Client: Which surface of the target, a bacterial acylphosphatase, is the minibinder to cover?

Consultant: The modelled site spans a helix, the loop after it and the following beta strand. All structures and binding outcomes here are computational estimates, with nothing measured.

Client: The target sequence is: MHIARYFLISGRVQGVGYRYFAMRAANHYQLSGYVRNLISGQVEIIVEGQREAIEGFKKELAAGPYHAQVVQLEEKVLEISGRYQGFRIDY

The 69-residue binder starts as: MKRKELKKLKRKLRKKLKKKGKYFVTVTKDDDPNPYILYRVDNKTREPKKIGEFDEKSLRKFIKKYLKQ

Modelled complex:
Amino acid sequence: MHIARYFLISGRVQGVGYRYFAMRAANHYQLSGYVRNLISGQVEIIVEGQREAIEGFKKELAAGPYHAQVVQLEEKVLEISGRYQGFRIDY
Amino acid sequence: MKRKELKKLKRKLRKKLKKKGKYFVTVTKDDDPNPYILYRVDNKTREPKKIGEFDEKSLRKFIKKYLKQ
Repeated sequence: MHIARYFLISGRVQGVGYRYFAMRAANHYQLSGYVRNLISGQVEIIVEGQREAIEGFKKELAAGPYHAQVVQLEEKVLEISGRYQGFRIDY
Repeated sequence: MKRKELKKLKRKLRKKLKKKGKYFVTVTKDDDPNPYILYRVDNKTREPKKIGEFDEKSLRKFIKKYLKQ
């Protein structure tokens, strides 16, 4: 089933390679969307793709890269937009 | 509502796991009867382990039980 999700990641997640980690994971799971840093210090992610792939991606986000320390991952349901071609880092 | 108690329990759990070289991640889902997923992450291996899915009541019970050990 093709779905869309919003993730908001809190913790020590900026300046630790989190965005590149997320992009690699999204490409592995063939997900489209974006990742960006927020002024708050959080990381924001939108993905669209297969439900099972997003479940695997979410598990990867919870761990993060070596120097990250994820504290919380908020997940919200979105309606599919279909507007993302591939997955990119949005500055 | 018991949200203050849950926040305090999460803080205690965080301190206990930190002493063991681990930390937890809470995933919060909207529109779900069990909105909390708890992952435990080992600082060395970075491997996340899903502990379970909980509502607020069952998450409080789980954390209290864990803190007693």

After Y39F, is the binder predicted to attach better? Its Tyr39, on the second strand, has no assignable contacts, since the starting design lacks a reliable pose.

Consultant: No, less well. The variant cannot be placed reliably either, so contacts offer no explanation. The parent sequence, meaning the best so far, changes only when a variant beats it.

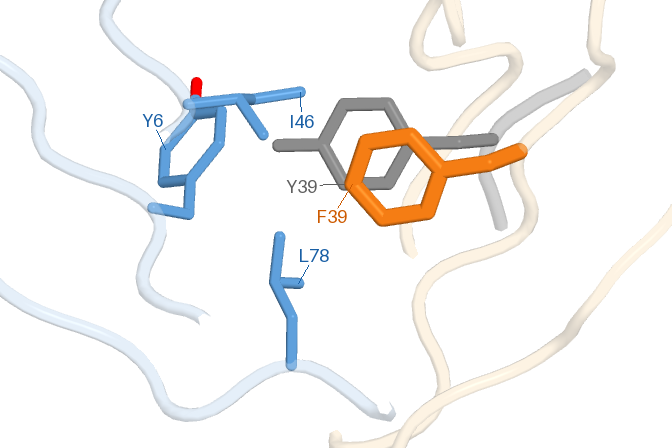
Y39F near target Tyr6, Ile46 and Leu78, with the old binder laid onto the new pose, the old side chain gray, the new orange and target residues blue. Each close-up shows one of several predicted models, with close polar atoms joined by dashes; the text goes by what most predictions agree on, which may be fewer bonds.

Client: Any predicted binding penalty from R14N, in the binder's first helix? Arg14 has no defined partner either.

Consultant: Yes, a penalty. The pose stays uncertain, and so does the cause.

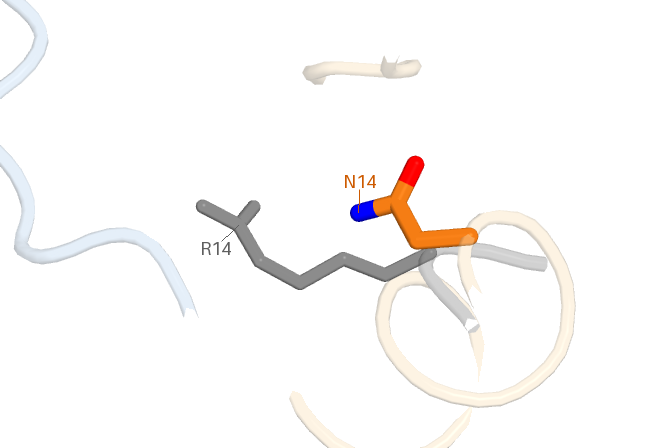
R14N, with the old binder laid onto the new pose and no target residue close enough to draw.

Client: Is the T28V variant expected to bind worse? Thr28 lies on the binder's first strand, with no established contact.

Consultant: No, better, and it becomes the parent sequence. A credible pose appears, with Val28 resting against target Gln72 and forming backbone hydrogen bonds with Leu73 and Glu75. Valine favors strands and may help the two backbones pair.

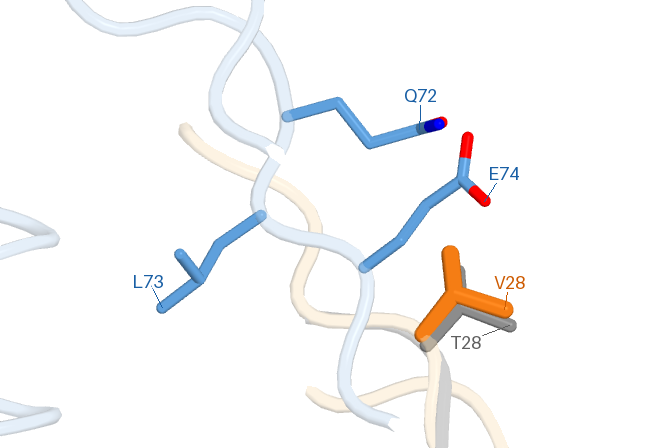
T28V beside target Gln72, Leu73 and Glu74.

Client: Does T26I improve predicted attachment? On that same binder strand, Thr26 pairs its backbone with target Val71 and Leu73.

Consultant: No, it weakens it, and the pose becomes uncertain. Isoleucine can make the same backbone bonds, so those contacts don't explain the loss.

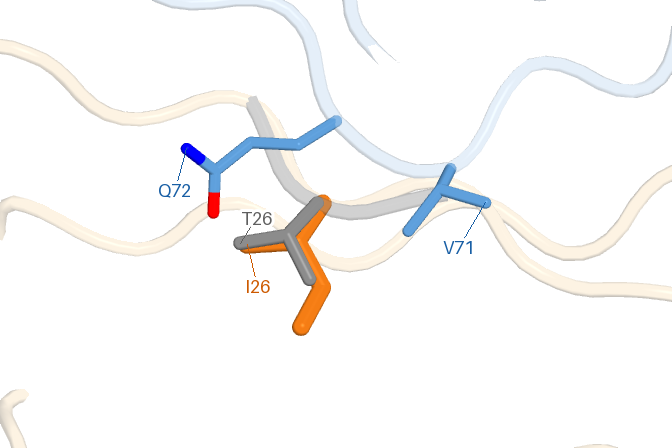
T26I beside target Val71 and Gln72.

Client: Any penalty from R14I+Y23S? Binder Arg14 leans on target Val71, and Tyr23, in the first strand, on target Gln69.

Consultant: Yes, a predicted penalty, with no dependable pose left. Both side chains shorten and may no longer reach their partners, but neither swap can be blamed alone.

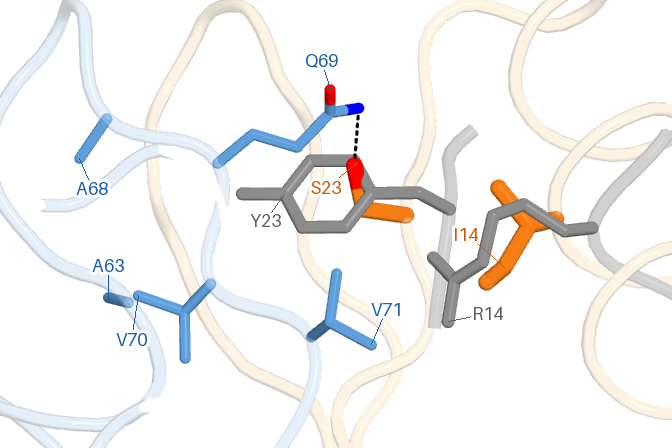
R14I+Y23S with target Ala63, Ala68, Gln69, Val70 and Val71.

Client: Should we expect Y23F+V25A to bind worse? Tyr23 touches target Gln69, while nearby binder Val25 sits against target Ala62 and Val70.

Consultant: No, better, and both swaps carry forward. Phe23 reaches target Val70 as well as Gln69, and Ala25 keeps its partners. Binder Val27, Tyr39 and Val41 gain contacts with target Lys58, Ala62 and Ala63, respectively. Perhaps the smaller alanine lets the sheet settle against the helix, though the swaps aren't separated.

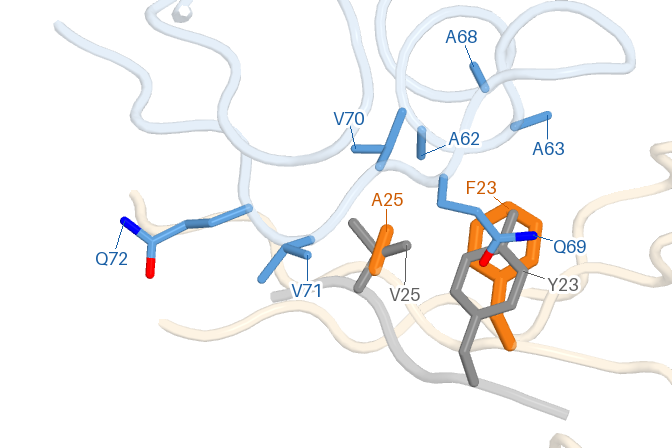
Y23F+V25A with target residues including Ala62, Gln69 and Val70.

Client: Does the modelled binder attach better after A25L+K29Y? Ala25 faces target Ala62 and Val70, and Lys29, further along the first strand, grazes target Glu75.

Consultant: No, far less well, and it loses its defined placement. Leucine may overfill the space alanine occupies, although Tyr29 could contribute.

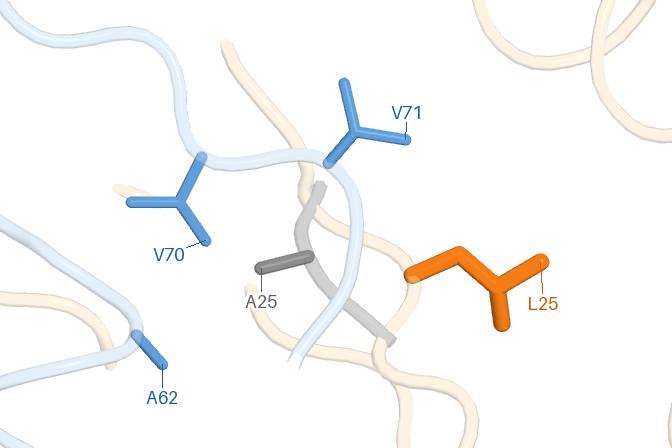
A25L near target Ala62, Val70 and Val71, with the variant laid onto the earlier design's pose.

Client: Any cost to F23I+N43G? Binder Phe23 covers target Gln69 and Val70, and Asn43, in a binder loop, hydrogen bonds to Gln69.

Consultant: Yes, a large predicted cost. No trustworthy pose remains. Losing the flat ring, loosening the loop with glycine, or both could be responsible.

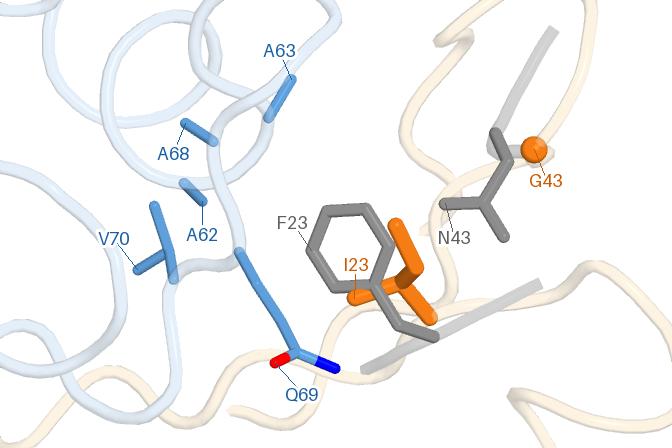
F23I+N43G with target Ala62, Ala63, Ala68, Gln69 and Val70.

Client: Is N43A+P48A predicted to bind worse? Asn43 has that bond to Gln69, and Pro48, on the binder's third strand, meets target Lys59 and Ala63.

Consultant: No, better, making this the parent sequence. Ala43 has no lasting contact and Ala48 keeps only Lys59, but binder Lys29 now rests on target Glu75, and binder Arg46 on target Pro65. The asparagine's bond appears dispensable, and the swaps together may let the sheet seat differently.

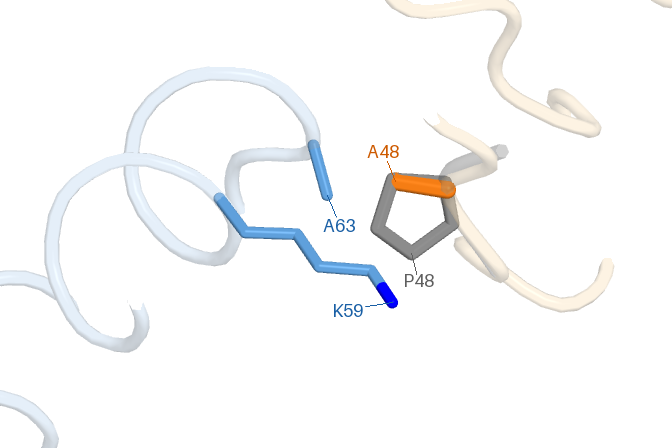
P48A beside target Lys59 and Ala63.

Client: Is attachment better with F24L+K29L+Y39N? Binder Phe24, on the first strand, skims target Val70 and Val71; Lys29 contacts target Glu75; and Tyr39 lies against target Lys59 and Ala62.

Consultant: No, it is predicted to be much poorer. Both leucines only brush the target, and Asn39 has no stable partner. Binder Val28 gains target Glu74, but binder Val27, Arg46 and Ala48 lose packing contacts. Removing the ring at 39 plausibly costs support on the helix, though the other swaps may share the blame.

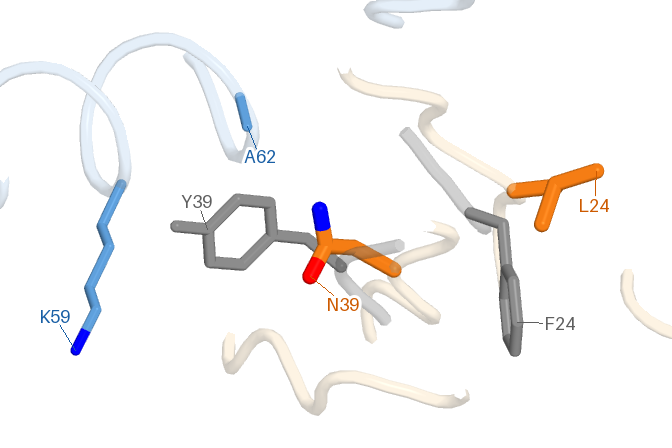
F24L and Y39N with target Lys59 and Ala62.

Client: Any penalty from R46L? From the binder's third strand, Arg46 hydrogen bonds to the backbone of target Ala63, Gly64, Pro65 and Ala68, and lies against Pro65 and Tyr66.

Consultant: Yes, a heavy one in the prediction, and the pose is no longer reliable. Backbone carbonyls at a helix's end welcome a positive hydrogen bond donor. Leucine offers neither charge nor donor, so it probably removes an anchor.

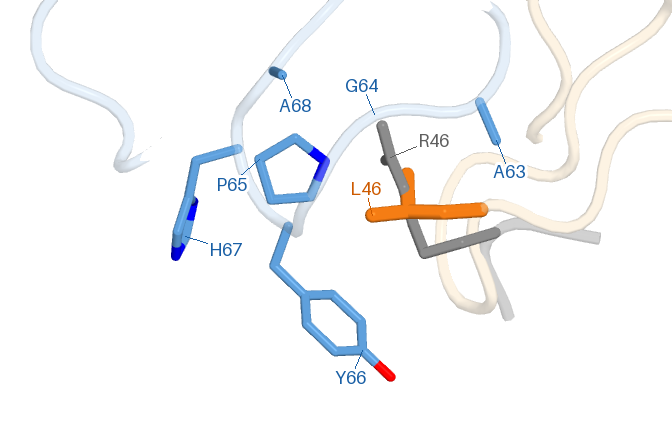
R46L beside target Ala63 through Ala68, with the variant laid onto the earlier design's pose.

Client: Is the F24A variant going to bind worse? Phe24 makes only glancing contact with target Val70 and Val71.

Consultant: No, it is computed to bind better, and Ala24 is kept. It touches the same residues just as lightly, so contacts don't account for the gain.

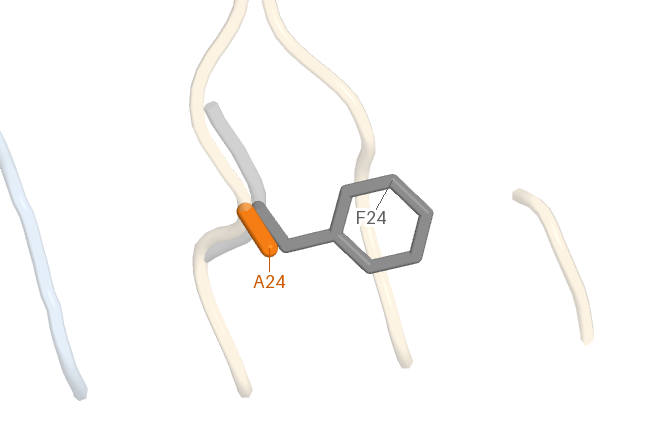
F24A, with no target residue near enough to draw.

Client: Does T26I+V28H+R46K attach better? Binder Thr26 pairs with target Val71 and Leu73. Val28 pairs with target Leu73 and Glu75 and touches Gln72, while Arg46 holds the target loop.

Consultant: Yes, by prediction, and all three enter the parent sequence. The backbone pairing persists, and His28 trades Gln72 for packing and a hydrogen bond with target Glu74. Lys46 keeps arginine's contacts except Gly64, consistent with a need for a positive donor. Binder Arg14 switches from packing against target Val71 to bonding with its backbone. No single swap earns the credit, and since T26I hurts alone in an earlier parent sequence, it may depend on context or simply be outweighed.

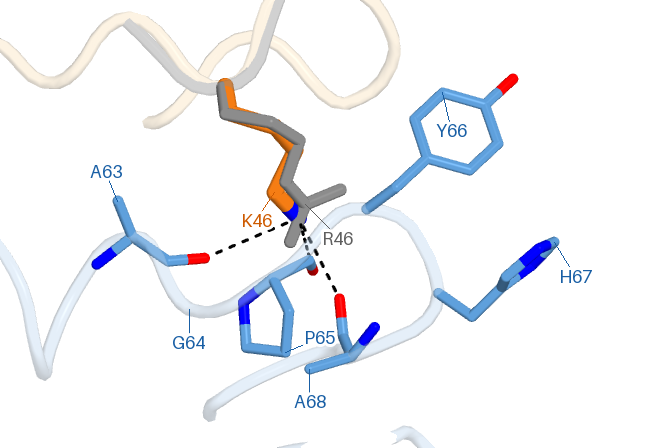
R46K beside target Ala63 through Ala68.

Client: Any binding penalty from K29M+Y39F? Binder Lys29 rests on target Glu75, and Tyr39 on target Lys59 and Ala62.

Consultant: Yes, a modelled penalty. Both new residues keep those partners, but binder Arg14 loses its bond to target Val71, and binder Asp30 lets go of target Lys76 and Val77. Removing a positive charge beside Glu75 may matter, though this variant alone can't show it.

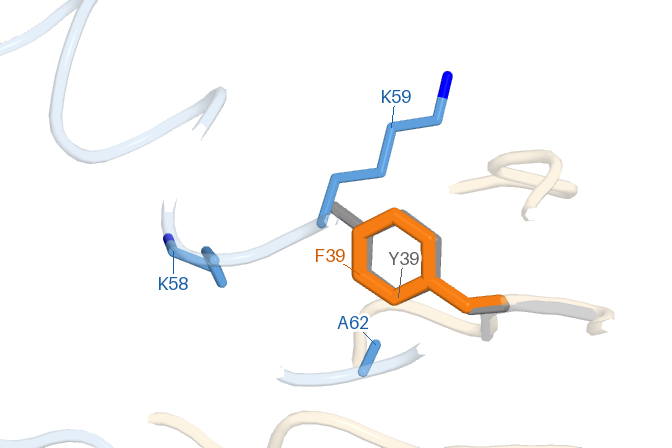
Y39F beside target Lys58, Lys59 and Ala62.

Client: Is K2Y+Y39F+A43K expected to bind worse? Lys2, in the binder's opening loop, has no regular partner, Tyr39 meets the target helix, and Ala43 grazes target Tyr66.

Consultant: No, about equally, so the parent sequence stands. Tyr2 finds no partner, Phe39 keeps target Lys59 and Ala62, and Lys43 merely brushes Tyr66 and Gln69. The interface seems little altered.

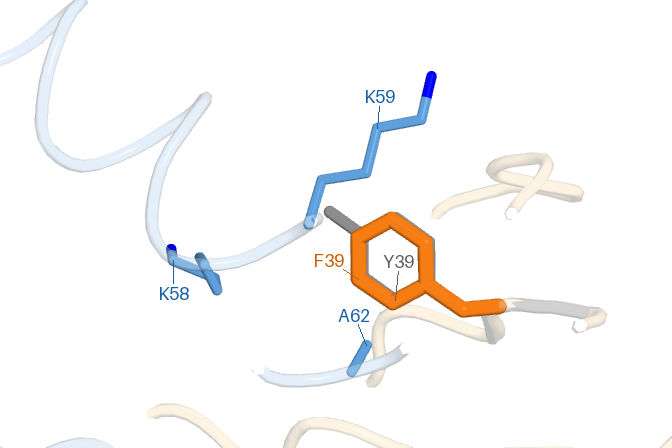
Y39F with target Lys58, Lys59 and Ala62.

Client: Does I37N improve attachment? Ile37, on the binder's second strand, only just reaches target Lys58.

Consultant: No, predicted attachment falls sharply. Asn37 makes no sustained contact, and binder Lys29 now sits near target Lys58, where like charges could repel. Isoleucine may also support the binder's sheet in a way that polar asparagine cannot.

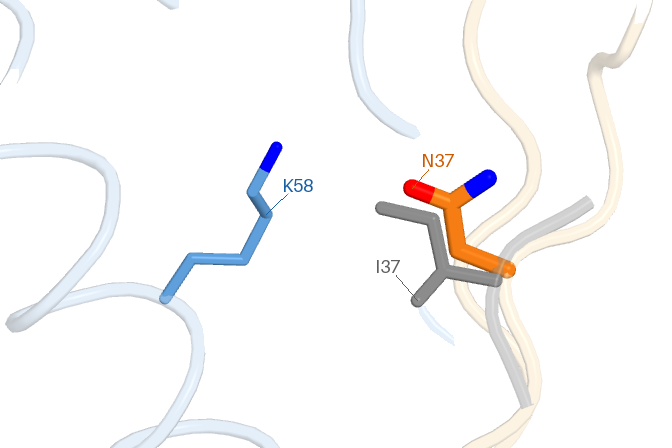
I37N beside target Lys58.

Client: Any predicted penalty from H28V+Y39F+A43K? Besides its backbone pairing, His28 engages target Glu74. Tyr39 touches target Lys59 and Ala62, and Ala43 skims Tyr66.

Consultant: None, and no bonus either, so nothing is adopted. Val28 keeps the pairing and returns to target Gln72, Phe39 holds the helix, and Lys43 grazes Tyr66 and Gln69. Binder Arg14 loses its bond to Val71. At 28, the backbone may matter more than the choice between these side chains.

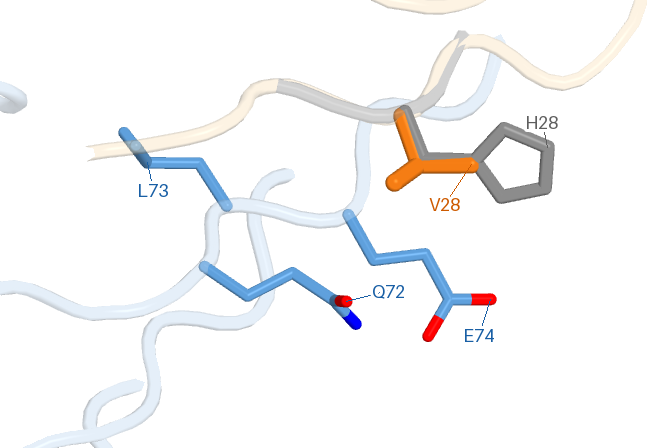
H28V beside target Gln72, Leu73 and Glu74.

Client: Is Y39F alone going to bind worse in this parent sequence, where Tyr39 lies on target Lys59 and Ala62?

Consultant: No, about equally in the prediction, and Tyr39 stays. Phenylalanine keeps both contacts, so the hydroxyl looks optional here, despite the swap's cost in the unplaced starting design. That points to K29M as the likelier source of the K29M+Y39F penalty.

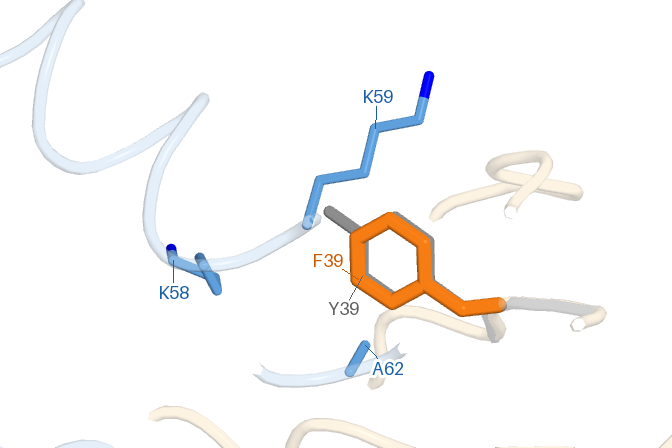
Y39F next to target Lys58, Lys59 and Ala62.

Client: Which design comes out best overall?

Consultant: The one carrying Y23F+F24A+V25A+T26I+T28H+N43A+R46K+P48A. It has a confidently modelled interface and is predicted to bind far better than the start.

Its sequence is: MKRKELKKLKRKLRKKLKKKGKFAAIVHKDDDPNPYILYRVDAKTKEAKKIGEFDEKSLRKFIKKYLKQ

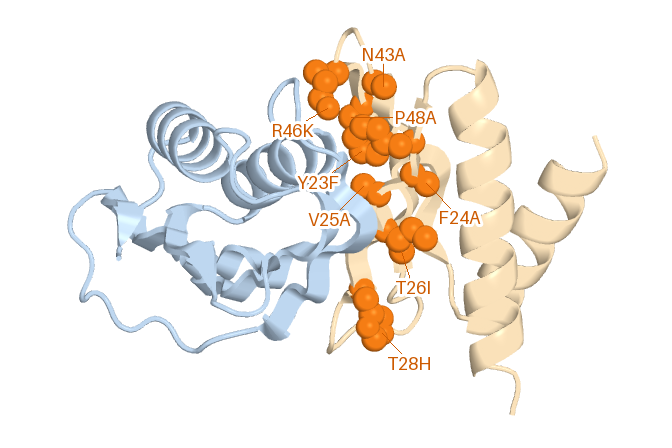
The final complex, with the target pale blue, the binder pale orange and side chains that differ from the start as orange spheres.

Client: What does this target want from a binder?

Consultant: The predictions favor a strand whose backbone, at binder positions 26, 28 and 30, pairs with target Val71, Leu73 and Glu75. Along it, they favor phenylalanine at 23 over target Gln69 and Val70, small residues at 24 and 25, histidine or valine at 28, and lysine at 29 beside Glu75. Against the target helix, they favor an aromatic ring at 39, accompanied by nonpolar Val27, Ile37, Val41 and Ala48. For the target loop's backbone, they favor a long positive donor at 46, either lysine or arginine.

The clearest things to avoid are leucine at 46 and asparagine at 37, each predicted to be very costly alone. Bulk at 25, loss of the rings at 23 or 39, and an uncharged residue at 29 also look unfavorable, though that evidence comes from combined swaps.